# Substitutions in a nanobody against a CdiI domain protein

The target is a CdiI immunity protein domain-containing protein from Actinomycetota.

Target sequence: MPYQPMTLAELAGHLSAAADDEYRWRMIAEFLEEYRHEPPDVRASLLVTEPDSTGDERWDVFLAALAEHLAARDHHAGPSWADGRRLARFWFPFNTPAARVDAIVHAPAAFRGRGVFVAPQELEVA

Starting nanobody, numbered sequentially along its chain: QVQLQESGGGLVQAGGSLRLSCAASGSIFGVDFSGWYRQAPGKEREFVAAIIDEDEINYRDSVKGRFTISRDNAKNTVYLQMNSLKPEDTAVYYCAALFLVRGRLNLYWGQGTQVTVSS

All structures and binding outcomes here are computer predictions, not measurements.

## Trial 1: L107→A

What happens when L107, in the nanobody's CDR3 loop, becomes alanine?

Result: The variant is predicted to bind far more weakly, so the starting design remains the running best. L107 rests against target R112, and with alanine the complex cannot be modelled reliably. A lone methyl group probably cannot cover the arginine's nonpolar stem.

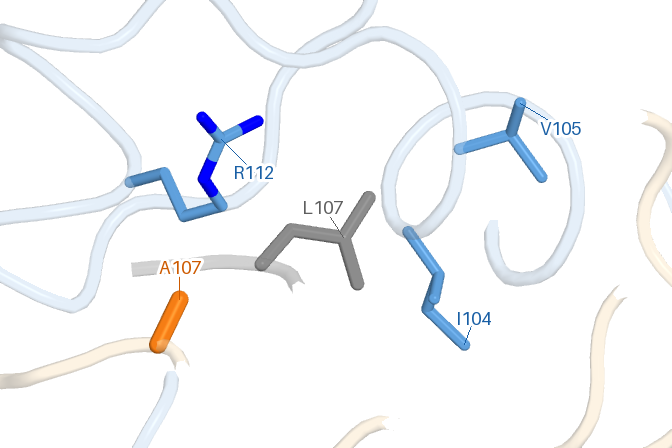
L107→A beside target I104, V105 and R112, with the old side chain gray, the new one orange and target residues blue. Here and below, any dashes link polar atoms that lie close in one sampled model; the text goes by what most predictions agree on, which may be fewer bonds.

## Trial 2: L98→W

How does tryptophan fare in place of CDR3 residue L98?

Result: It is predicted to be strongly deleterious and is dropped. Leucine nestles among target F90, R112 and F117. No dependable binding arrangement emerges for tryptophan, whose double ring may be too large for that space.

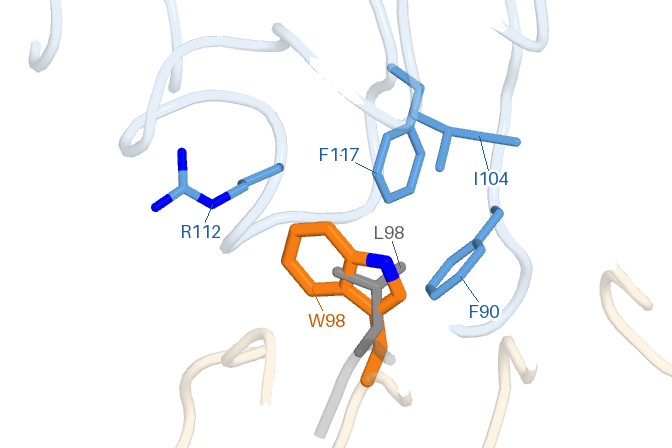
L98→W with target F90, I104, R112 and F117.

## Trial 3: D32→T and R104→G

What follows from pairing D32→T in CDR1 with R104→G in CDR3?

Result: This is a much poorer predicted binder, and neither substitution is kept. D32 originally touches target F90, while R104 forms a salt bridge with target E68 near the like-charged R114. The variant's placement is uncertain. Glycine cannot make that bridge and may loosen the loop, but either substitution could be responsible.

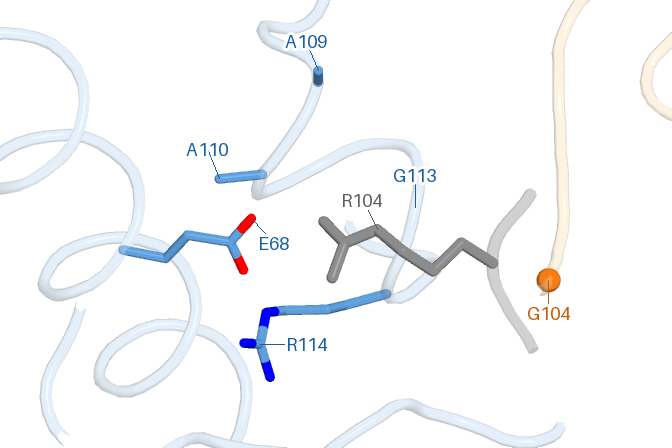
R104→G, overlaid on the earlier design's pose, with target E68, A109, A110, G113 and R114.

## Trial 4: L98→I

Does exchanging CDR3's L98 for its isomer, isoleucine, matter?

Result: The variant is predicted to bind more tightly and becomes the running best. I98 retains target F90 and F117 and trades R112 for I104, while framework W109 loses contact with target V105. Branching nearer the backbone seems to suit this hydrophobic patch.

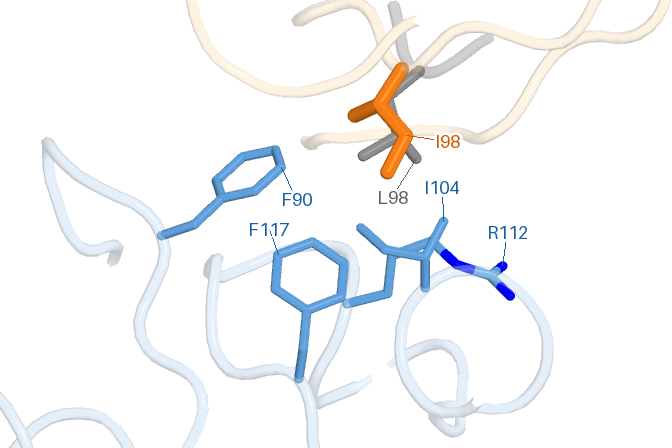
L98→I with target F90, I104, R112 and F117.

## Trial 5: I52→P and I98→N

What do I52→P in CDR2 and I98→N in CDR3 do together?

Result: They are predicted to diminish binding sharply and are discarded. In the running best, I52 meets target F92, and I98 meets F90, I104 and F117. The variant yields no trustworthy complex. Proline may distort CDR2, and asparagine would put a polar amide among hydrophobic groups.

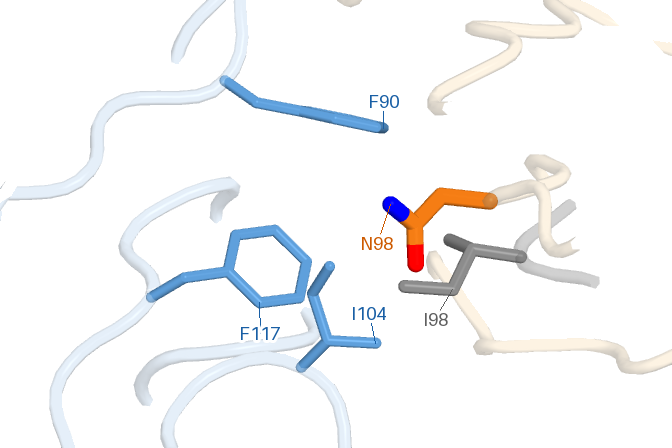
I98→N with target F90, I104 and F117.

## Trial 6: F33→L and I52→V

How does the design respond to F33→L in CDR1 with I52→V in CDR2?

Result: It is predicted to bind much more weakly, and the running best stands. L33 still touches target I104, V52 still touches F92, and both add F90, but binder I98 loses I104. The smaller side chains may fit less snugly, although the contacts do not explain so large a drop.

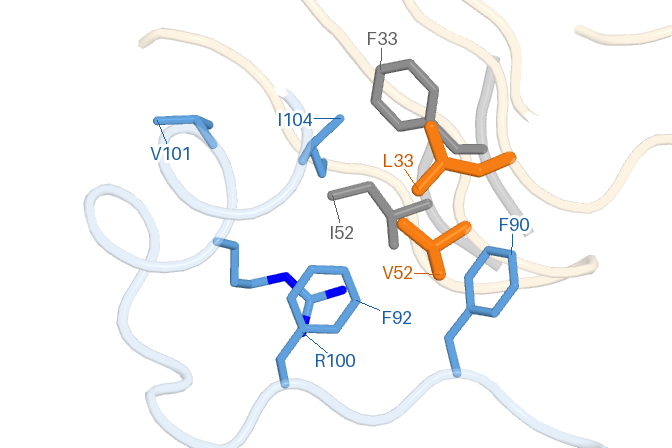
F33→L and I52→V with target F90, F92, R100, V101 and I104.

## Trial 7: F33→Y

What does adding a hydroxyl through F33→Y do in CDR1?

Result: The substitution is predicted to be neutral and is not adopted. Either ring lies against target I104, suggesting there is room for the hydroxyl. Binder W109 regains target V105 without evident benefit.

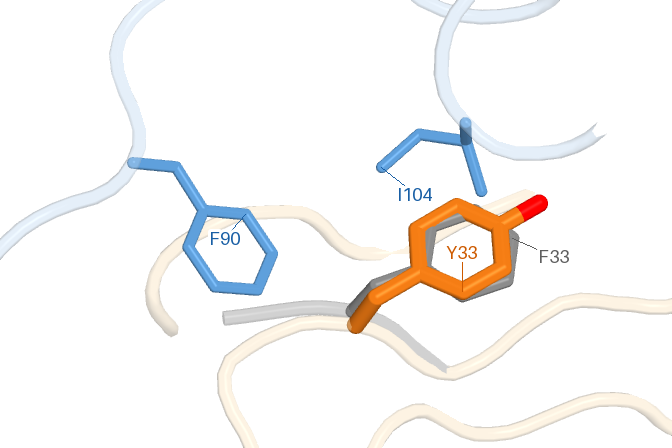
F33→Y with target F90 and I104.

## Trial 8: D32→F and G103→T

What comes of combining D32→F in CDR1 with G103→T in CDR3?

Result: The pair gives a poorer predicted binder and is set aside. Position 32 still meets target F90, and position 103 keeps its backbone hydrogen bond to target R86. Binder L107 and W109 pick up target V105, but I98 loses F90. That loss, or reduced loop flexibility without glycine, may outweigh the gains.

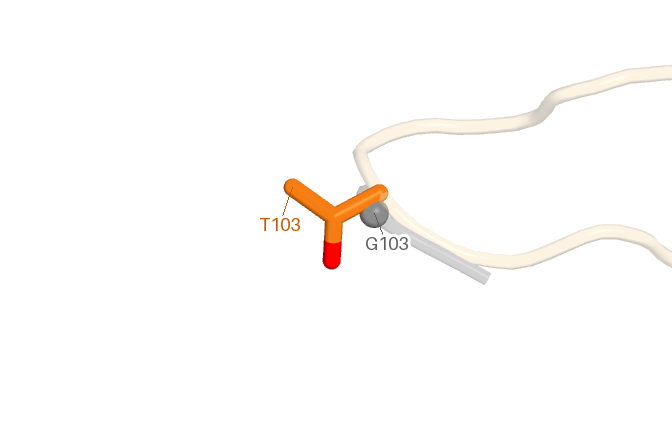
G103→T, with no target residue near enough to draw.

## Trial 9: D32→R and E56→D

What if D32→R reverses a charge in CDR1 while E56→D shortens a side chain in CDR2?

Result: Together they are predicted to boost binding, and both enter the running best. R32 stays against target F90 and adds a hydrogen bond to the A88 backbone. D56 preserves the salt bridge to target R100 but gives up glutamate's packing there. Nearby, binder D53 gains contact with target F90 and a hydrogen bond to its backbone, and binder D55 forms a salt bridge with target R89. This wider polar network plausibly explains the gain, though neither substitution can be credited alone.

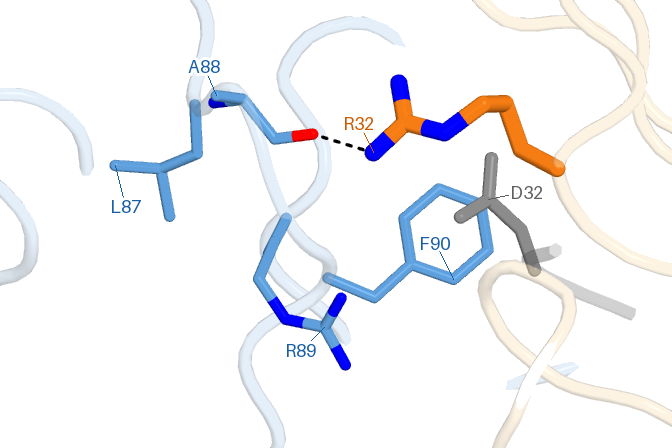
D32→R with target L87, A88, R89 and F90.

## Trial 10: D53→V and R104→L

How do the nonpolar replacements D53→V in CDR2 and R104→L in CDR3 fare?

Result: They are predicted to be highly deleterious and are rejected. D53 lies along target R89 and F90 and hydrogen-bonds to the F90 backbone, while R104 pairs with target E68. The variant cannot be placed with confidence, perhaps because neither new side chain can supply those polar interactions.

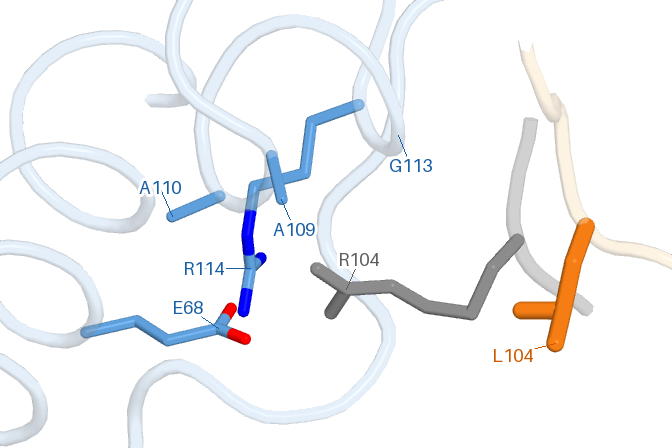
R104→L with target E68, A109, A110, G113 and R114.

## Trial 11: F33→Y

What does CDR1's F33→Y do in a binder carrying R32 and D56?

Result: Here it is predicted to be beneficial, and Y33 joins the running best. The ring leans on target I104 before and after, so the contacts offer no explanation. Since the same substitution is neutral in trial 7, its effect appears to depend on the surrounding sequence.

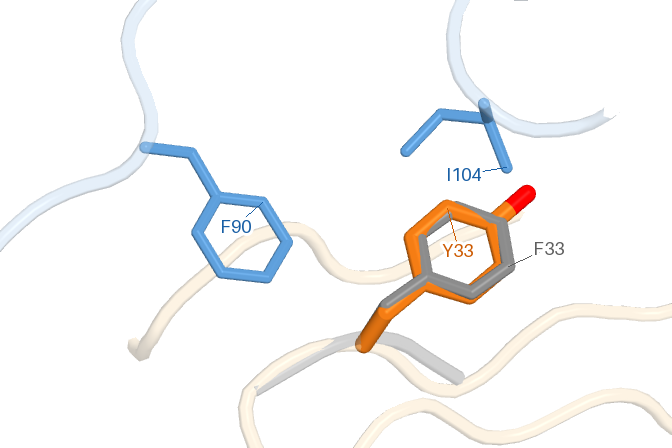
F33→Y beside target F90 and I104.

## Trial 12: L107→R

What is the effect of arginine in place of CDR3's L107?

Result: The variant is a far poorer predicted binder, so leucine stays. R107 hydrogen-bonds to the backbones of target I104 and V105, but it also sits against R112, bringing positive charges together. Binder Y33 gains target F90, whereas I98 loses I104 and R104 loses a hydrogen bond to the target's A109 backbone. Repulsion and disturbed neighbours probably cost more than the new bonds return.

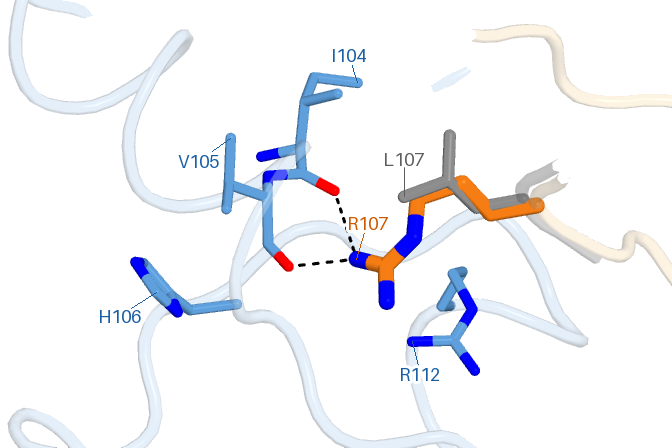
L107→R with target I104, V105, H106 and R112.

## Trial 13: R32→L

What happens when leucine replaces R32 in CDR1?

Result: The design is predicted to bind more weakly, and R32 is retained. Leucine still reaches target F90 but cannot donate the hydrogen bond to the A88 backbone. Binder I52 and D53 also lose their contacts with F90. Arginine's polar tip therefore seems to offer something that nonpolar contact alone does not.

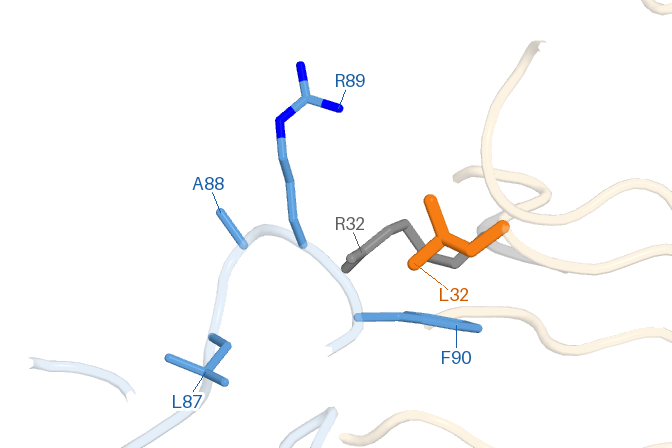
R32→L with target L87, A88, R89 and F90.

## Trial 14: I52→L

How does I52→L, which moves a side-chain branch in CDR2, compare?

Result: Predicted binding is essentially unchanged, and the running best keeps I52. Both isomers touch target F90 and F92. Binder D53 loses its F90 contacts and R104 its bond to the A109 backbone, suggesting that these are dispensable here or that their loss is offset.

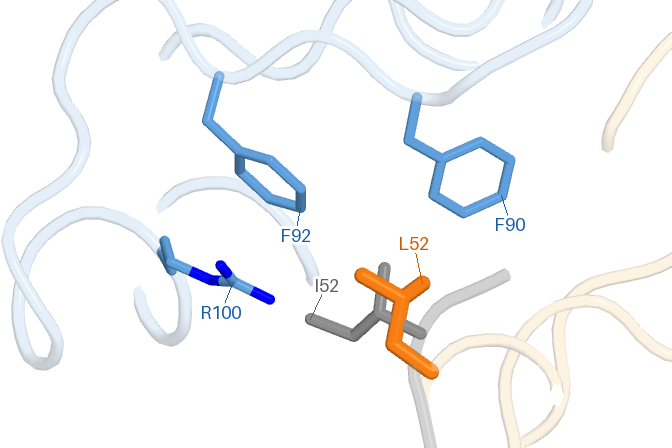
I52→L with target F90, F92 and R100.

## Trial 15: D53→E and N58→E

What do two glutamates in CDR2, from D53→E and N58→E, bring?

Result: They give a better predicted binder, which becomes the running best. E53 keeps both the contact with target F90 and the hydrogen bond to its backbone, but leaves R89. Binder I52 loses F90. Where N58 only grazes target R100, E58 forms a salt bridge. That charge pairing is a likely contributor, although neither substitution is tested alone.

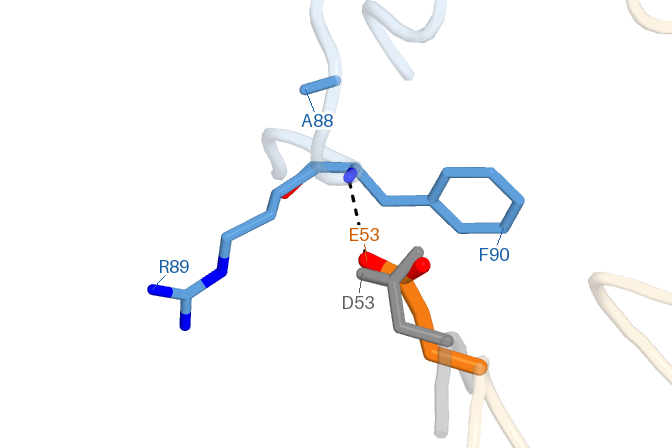
D53→E with target A88, R89 and F90.

## Trial 16: N106→D

What does a negative charge from N106→D do in CDR3?

Result: It is predicted to be neutral and is not carried forward. Asparagine's glancing contact with target R112 becomes a salt bridge. The attraction may be cancelled by the cost of stripping water from the charged groups.

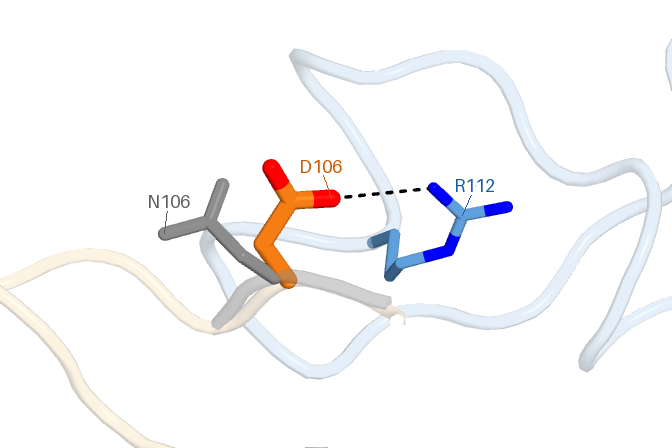
N106→D with target R112.

## The overall best design

The design from trial 15 is the overall best and is predicted to bind far more tightly than the start. It carries D32→R, F33→Y, D53→E, E56→D, N58→E and L98→I.

Final sequence: QVQLQESGGGLVQAGGSLRLSCAASGSIFGVRYSGWYRQAPGKEREFVAAIIEEDDIEYRDSVKGRFTISRDNAKNTVYLQMNSLKPEDTAVYYCAAIFLVRGRLNLYWGQGTQVTVSS

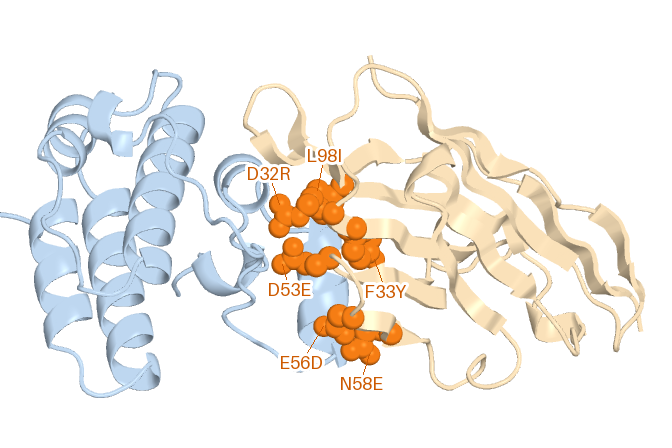
The whole final complex, with the target pale blue, the binder pale orange and side chains that differ from the start as orange spheres.

## What does this target want from a binder?

The predictions favor closely fitted hydrophobic side chains over target F90, F92, I104 and F117: isoleucine at binder position 98, isoleucine or leucine at 52, and an aromatic ring at 33, preferably tyrosine alongside R32 and D56. Leucine at 107 covers target R112. Binder Y37, F47 and W109 meet target V101 or V105, and L100 and L105 meet R86, though these binder positions go untested.

Around this core, the favored design uses R32 and E53 to hydrogen-bond to the target backbone, G103's backbone to bond to target R86, and E58 and R104 to pair with target R100 and E68, respectively.

The predictions disfavor tryptophan at 98, alanine or arginine at 107, and leucine at 32. They also go against the paired substitutions that remove R104, shrink 33 and 52 together, or combine P52 with N98 or F32 with T103. An extra salt bridge or hydrogen bond does not by itself ensure tighter predicted binding, especially if it comes with like charges side by side or a disturbed hydrophobic fit.